# Mutating a minibinder against RuvC

The target is the crossover junction endodeoxyribonuclease RuvC from Alphaproteobacteria.

Target sequence: MLGIDPGLQRTGWGIVVQSGIKLSHIAHGTIKTKTSWSAADRLHEIHSGLIEVIANWHPNDASIEQIFVAKGAESALKLGMARGVAMQACAGKGLSLREISARQVKKSVTGTGAADKIQVTAMVEKLLSVKPEGADAADALAIAIAGINKGPDYNPDTLNSEAKTGLARAIEAALAKE

Starting binder sequence: SKERRKSRLKIMLAIYNDSRKMLAEVEAMIASGEGDLEELKEYKKALEVLIDIQEKDYPEFQKEIKKEREEEKKQ

All structures here are predicted, and every change in binding comes from a computational model assessing them, not from measurement.

## The binder's two helices

What happens with S7W and E42Y?

Result: Computed binding drops sharply. Binder Ser7, in helix 1, has no stable target contact, and Glu42, in helix 2, only grazes the target's Ser38 and Ala39. The mutant cannot be placed reliably, so the aromatic rings' contacts are unknown.

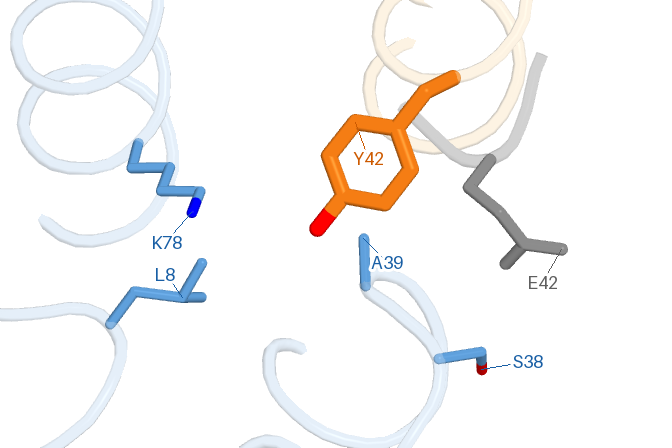
E42Y near target Ser38 and Ala39, with the old side chain gray, the new one orange and target residues blue. These views use one predicted model apiece and draw its polar contacts as dashes; some don't hold up in repeat predictions, and the text doesn't count them.

How do M22I and Q54K fare?

Result: The mutant is far less likely to bind, by the model. Binder Met22 originally rests on target Gly80, and Gln54 on target Gln88. Branched isoleucine may fit poorly where flexible methionine lies, but no dependable pose confirms this.

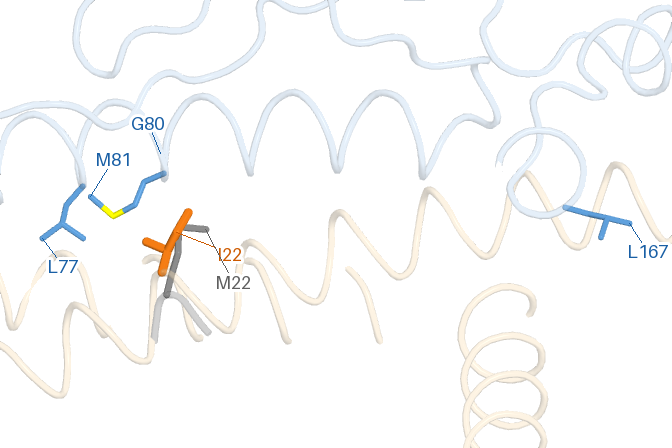
M22I beside target Leu77, Gly80 and Met81.

What about D18Q with A46L?

Result: Computed binding falls a long way. Binder Asp18 merely brushes target Gly166, while Ala46 sits against target Ala39 and Ala40. Leucine may be too large there, though the mutant's placement is uncertain.

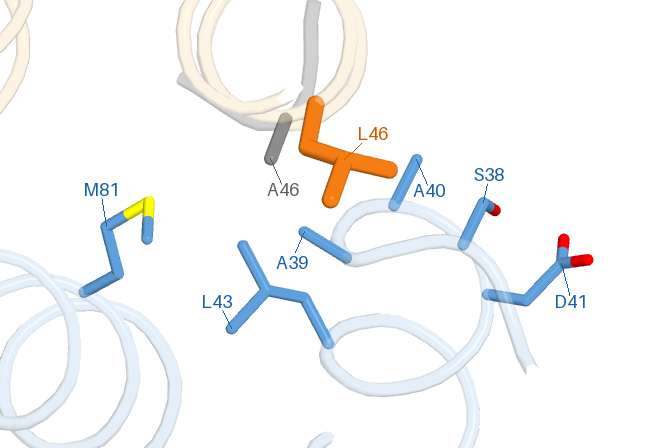
A46L, overlaid on the earlier pose, near target Ala39, Ala40 and Leu43.

What do E42M and Q54T do?

Result: They lower computed binding greatly. Threonine is shorter than binder Gln54 and might not reach target Gln88, while methionine removes a charge near target Ser38. Without a trustworthy pose, neither effect is established.

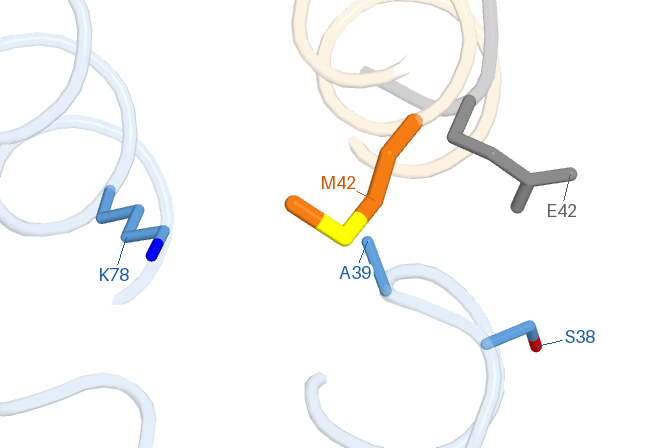
E42M, overlaid on the earlier pose, near target Ser38 and Ala39.

How does helix 2 respond to L40Y and L50Y?

Result: Computed binding goes down. Binder Leu40 has no consistent target contact, but Leu50 lies on target Gly84 and Val85. A tyrosine ring could crowd that close approach, although the mutant settles into no clear position.

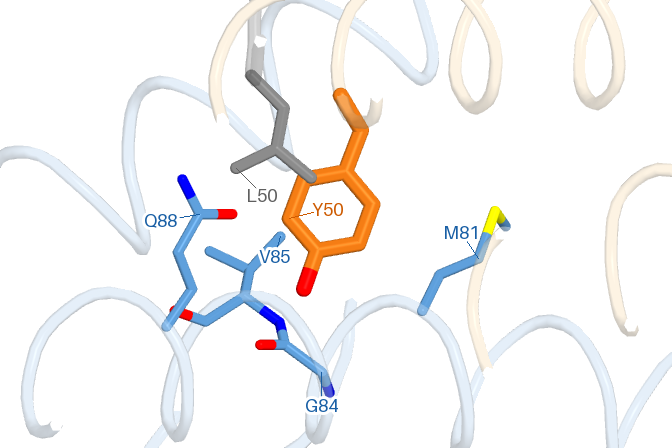
L50Y facing target Met81, Gly84, Val85 and Gln88.

And helix 1 to R8M and M22A?

Result: By the model, binding becomes less likely. Binder Arg8 leans on target Ala91 and Gly94, and Met22 covers target Gly80. The mutations remove a charge and shorten a nonpolar side chain, but leave no reliable pose to interpret.

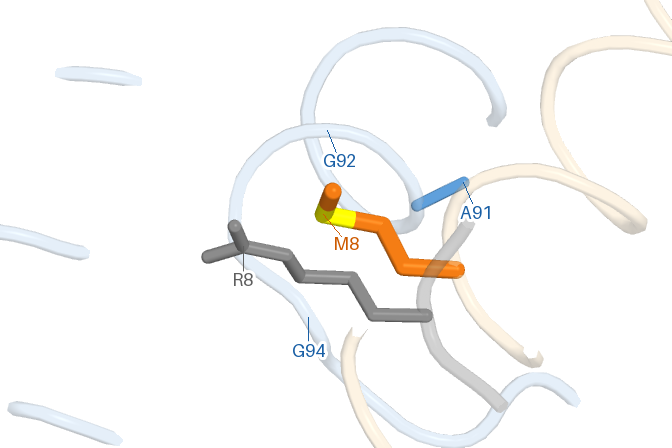
R8M beside target Ala91, Gly92 and Gly94.

What comes of E39W and V49Q?

Result: A large drop in computed binding. Tryptophan would remove the repulsion between binder Glu39 and target Glu74, but adds bulk. Glutamine puts a polar group where binder Val49 meets target Ala40 and His44. The new contacts are unresolved.

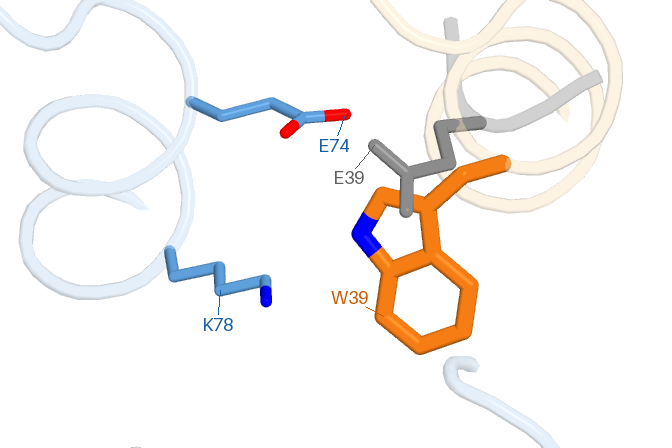
E39W near target Glu74 and Lys78.

## The target's C-terminal helix and the patch around its Met81

What follows from K10R and N17L in helix 1?

Result: Computed binding goes up, and this becomes the best design so far. Neither binder position previously held a steady target contact. Arg10 now forms a salt bridge with target Glu172 and lies against Leu175, while binder Leu17 just reaches target Ala168. Binder Leu9 and Leu13 also engage this C-terminal helix, suggesting that the gain comes from a broader interface.

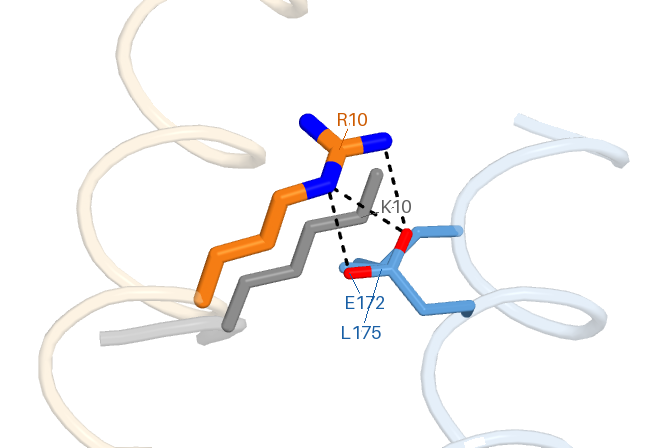
K10R with target Glu172 and Leu175, the old binder overlaid on the new pose.

How do K21E and Y43H compare with that design?

Result: The mutant is less likely to bind, by the model. Binder Glu21 gains a salt bridge to target Lys164. His43 keeps the tyrosine's packing on target Leu77, Lys78 and Met81 but loses its contact with Glu74, hydrogen bond included. Polar histidine may suit this largely greasy patch poorly.

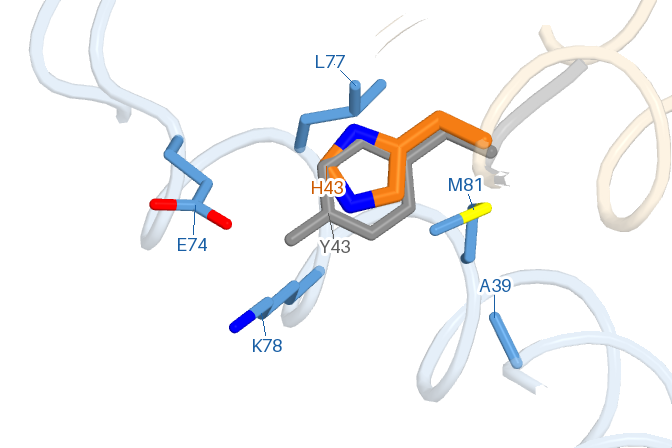
Y43H among target Glu74, Leu77, Lys78 and Met81.

What if M29N accompanies E42Y?

Result: Computed binding falls steeply. In the best design so far, binder Met29 skims target Gly72, and Glu42 hydrogen-bonds to the backbone of target Ala39. The mutant has no convincing pose, but tyrosine probably cannot reproduce that bond.

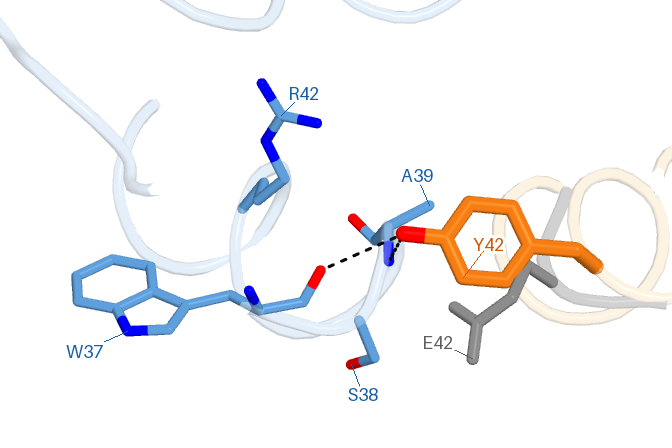
E42Y near target Trp37, Ser38 and Ala39.

What is the effect of F61L and E68Q in helix 2?

Result: Computed binding declines. Binder Phe61 packs against target Ile171 and Glu68 against target Leu167, whereas neither replacement keeps a stable contact. Binder Leu13, Tyr16 and Ile65 lose packing too, suggesting a looser hold on the C-terminal helix.

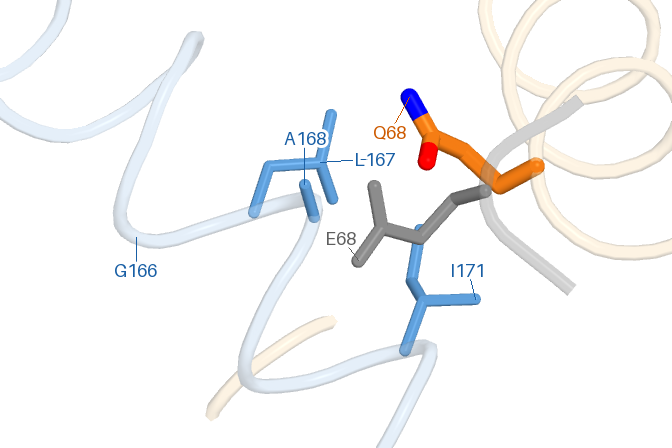
E68Q near target Leu167, Ala168 and Ile171.

How does R10K fare alongside E68R?

Result: The model rates binding as less likely. Binder Lys10 gives up arginine's contacts with target Glu172 and Leu175 and only brushes Pro156, so a positive charge alone seems insufficient. Binder Arg68 adds a hydrogen bond to target Thr165, but the pair is still a net loss.

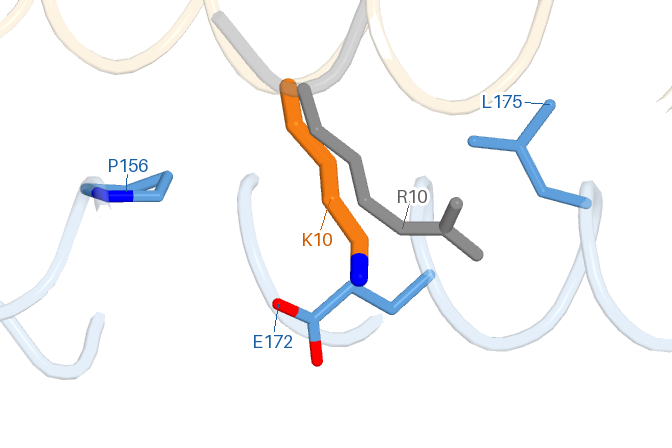
R10K with target Pro156, Glu172 and Leu175.

What about R10M with L13R?

Result: Computed binding goes down heavily. Binder Met10 lies on target Pro156 and cannot form the Glu172 salt bridge. Binder Arg13 loses leucine's packing on target Ala168 and Ile171, a nonpolar surface that probably disfavors a charge. The whole binder shifts.

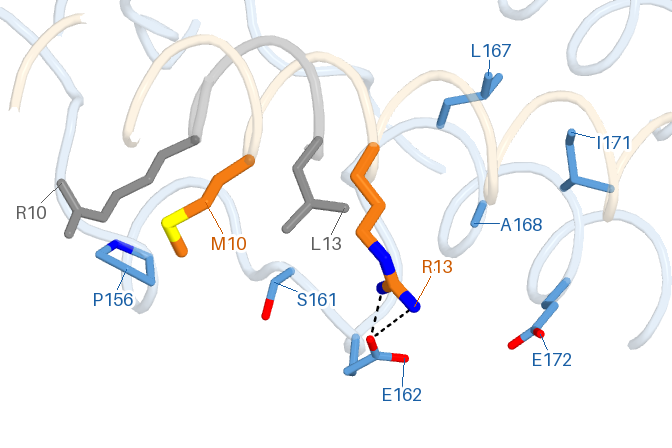
R10M and L13R near target Pro156, Ala168, Ile171 and Glu172.

What do K6E and I53V bring?

Result: Lower computed binding. Binder Glu6 still touches target Leu175 but loses lysine's hydrogen bonds to the backbone of Leu175 and Glu178, which a carboxylate cannot donate. The smaller binder Val53 leaves target His47. The pose moves, and binder Arg10's salt bridge breaks.

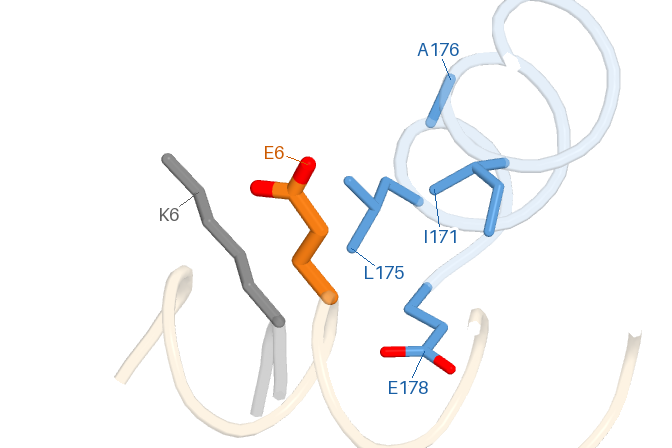
K6E near target Leu175 and Glu178.

## The nonpolar faces of the binder's helices

What happens with I11L and Y58F?

Result: The mutant is more likely to bind, by the model, and becomes the best design so far. Binder Leu11 keeps isoleucine's contact with target Tyr154 and adds Ala91 and Leu97. Binder Phe58 settles on target Ile171, where Tyr58 had no steady partner by this stage. Both plausibly improve nonpolar packing, though their shares cannot be separated.

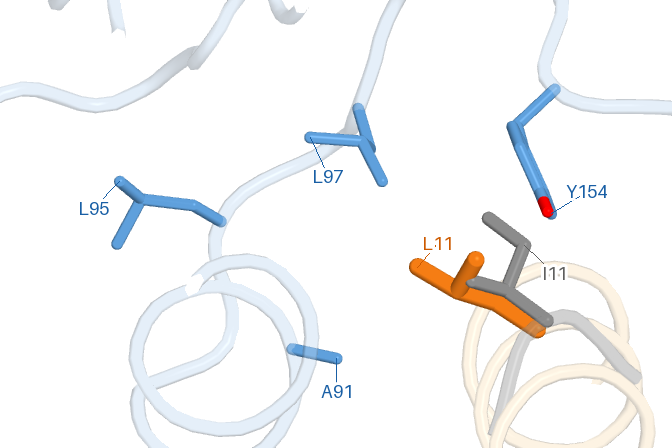
I11L among target Ala91, Leu95, Leu97 and Tyr154.

How do Y43I and P59A fare in helix 2?

Result: Computed binding rises greatly, making this the best design so far. Binder Ile43 lies against target Glu74, Leu77, Lys78 and Met81 without tyrosine's hydrogen bond to Glu74. Histidine also lacked that bond, so nonpolar fit may matter more here. Binder position 59 has no steady target contact either way, but replacing proline may stabilize the helix and contribute to the gain.

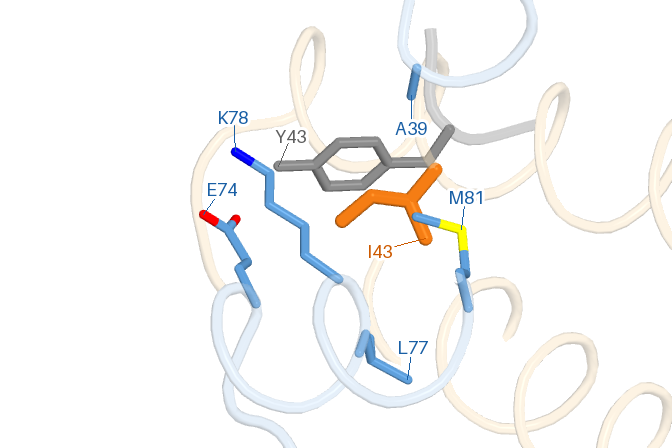
Y43I among target Glu74, Leu77, Lys78 and Met81.

And A46V with E55A?

Result: Binding becomes far less likely, by the model. Binder Val46 keeps alanine's contacts with target Ala39, Leu43 and Met81 but loses Ala40. Binder Ala55 touches target Leu167, as glutamate does. These modest differences do not explain so large a drop, though valine's branching may strain a snug site.

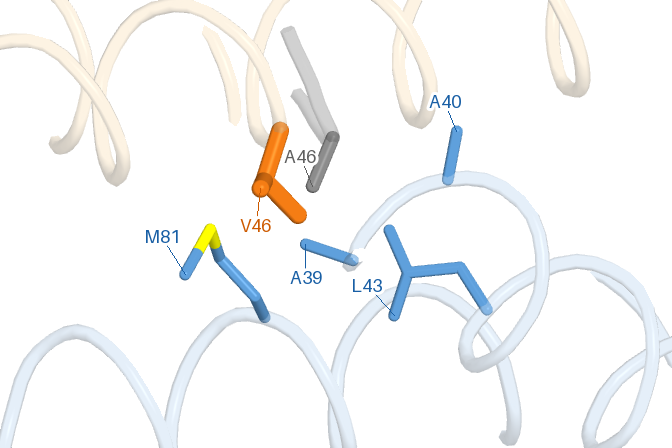
A46V against target Ala39, Ala40, Leu43 and Met81.

## What RuvC wants from a binder

The best design overall carries K10R, I11L, N17L, Y43I, Y58F and P59A. Its computed binding is far above that of the starting design, and its predicted interface is confident.

Final binder sequence: SKERRKSRLRLMLAIYLDSRKMLAEVEAMIASGEGDLEELKEIKKALEVLIDIQEKDFAEFQKEIKKEREEEKKQ

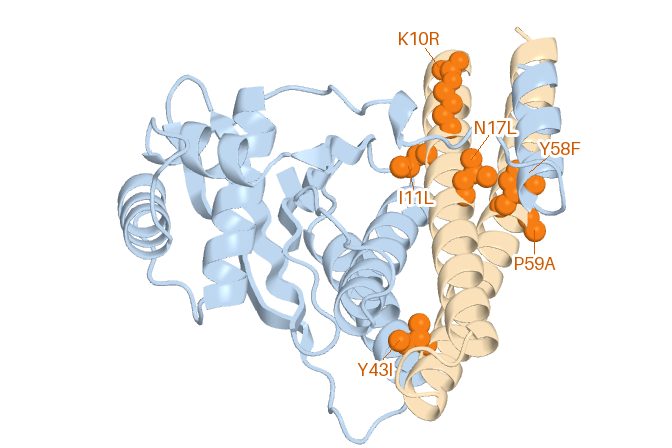
The final complex, with the target pale blue, the binder pale orange and side chains that differ from the start as orange spheres.

The predictions favor broad nonpolar packing. Binder Met22, Ile43, Leu47 and Leu50 cover the target helix from Leu77 to Val85, and binder Leu11 fits against target Ala91, Leu97 and Tyr154. Binder Leu9, Leu13 and Phe58 hold the C-terminal helix around target Ile171, with binder Leu17 nearby on target Leu159 and Ala163.

Polar side chains complete the modelled interface. Binder Arg5 and Arg69 pair with target Glu178, Arg8 bonds to the backbone of target Ala91 and Gly92, and binder Glu42 to that of target Ala39. Arginine is favored at binder position 10, although in the final design it rests on target Leu175 without the earlier salt bridge.

Because every mutation came paired, the cautions are inferences. The predictions favor keeping binder Ala46 small and Gln54 in place, and avoiding aromatic rings at binder positions 42 and 50, a negative charge at 6, a positive charge at 13, histidine at 43 and proline within helix 2.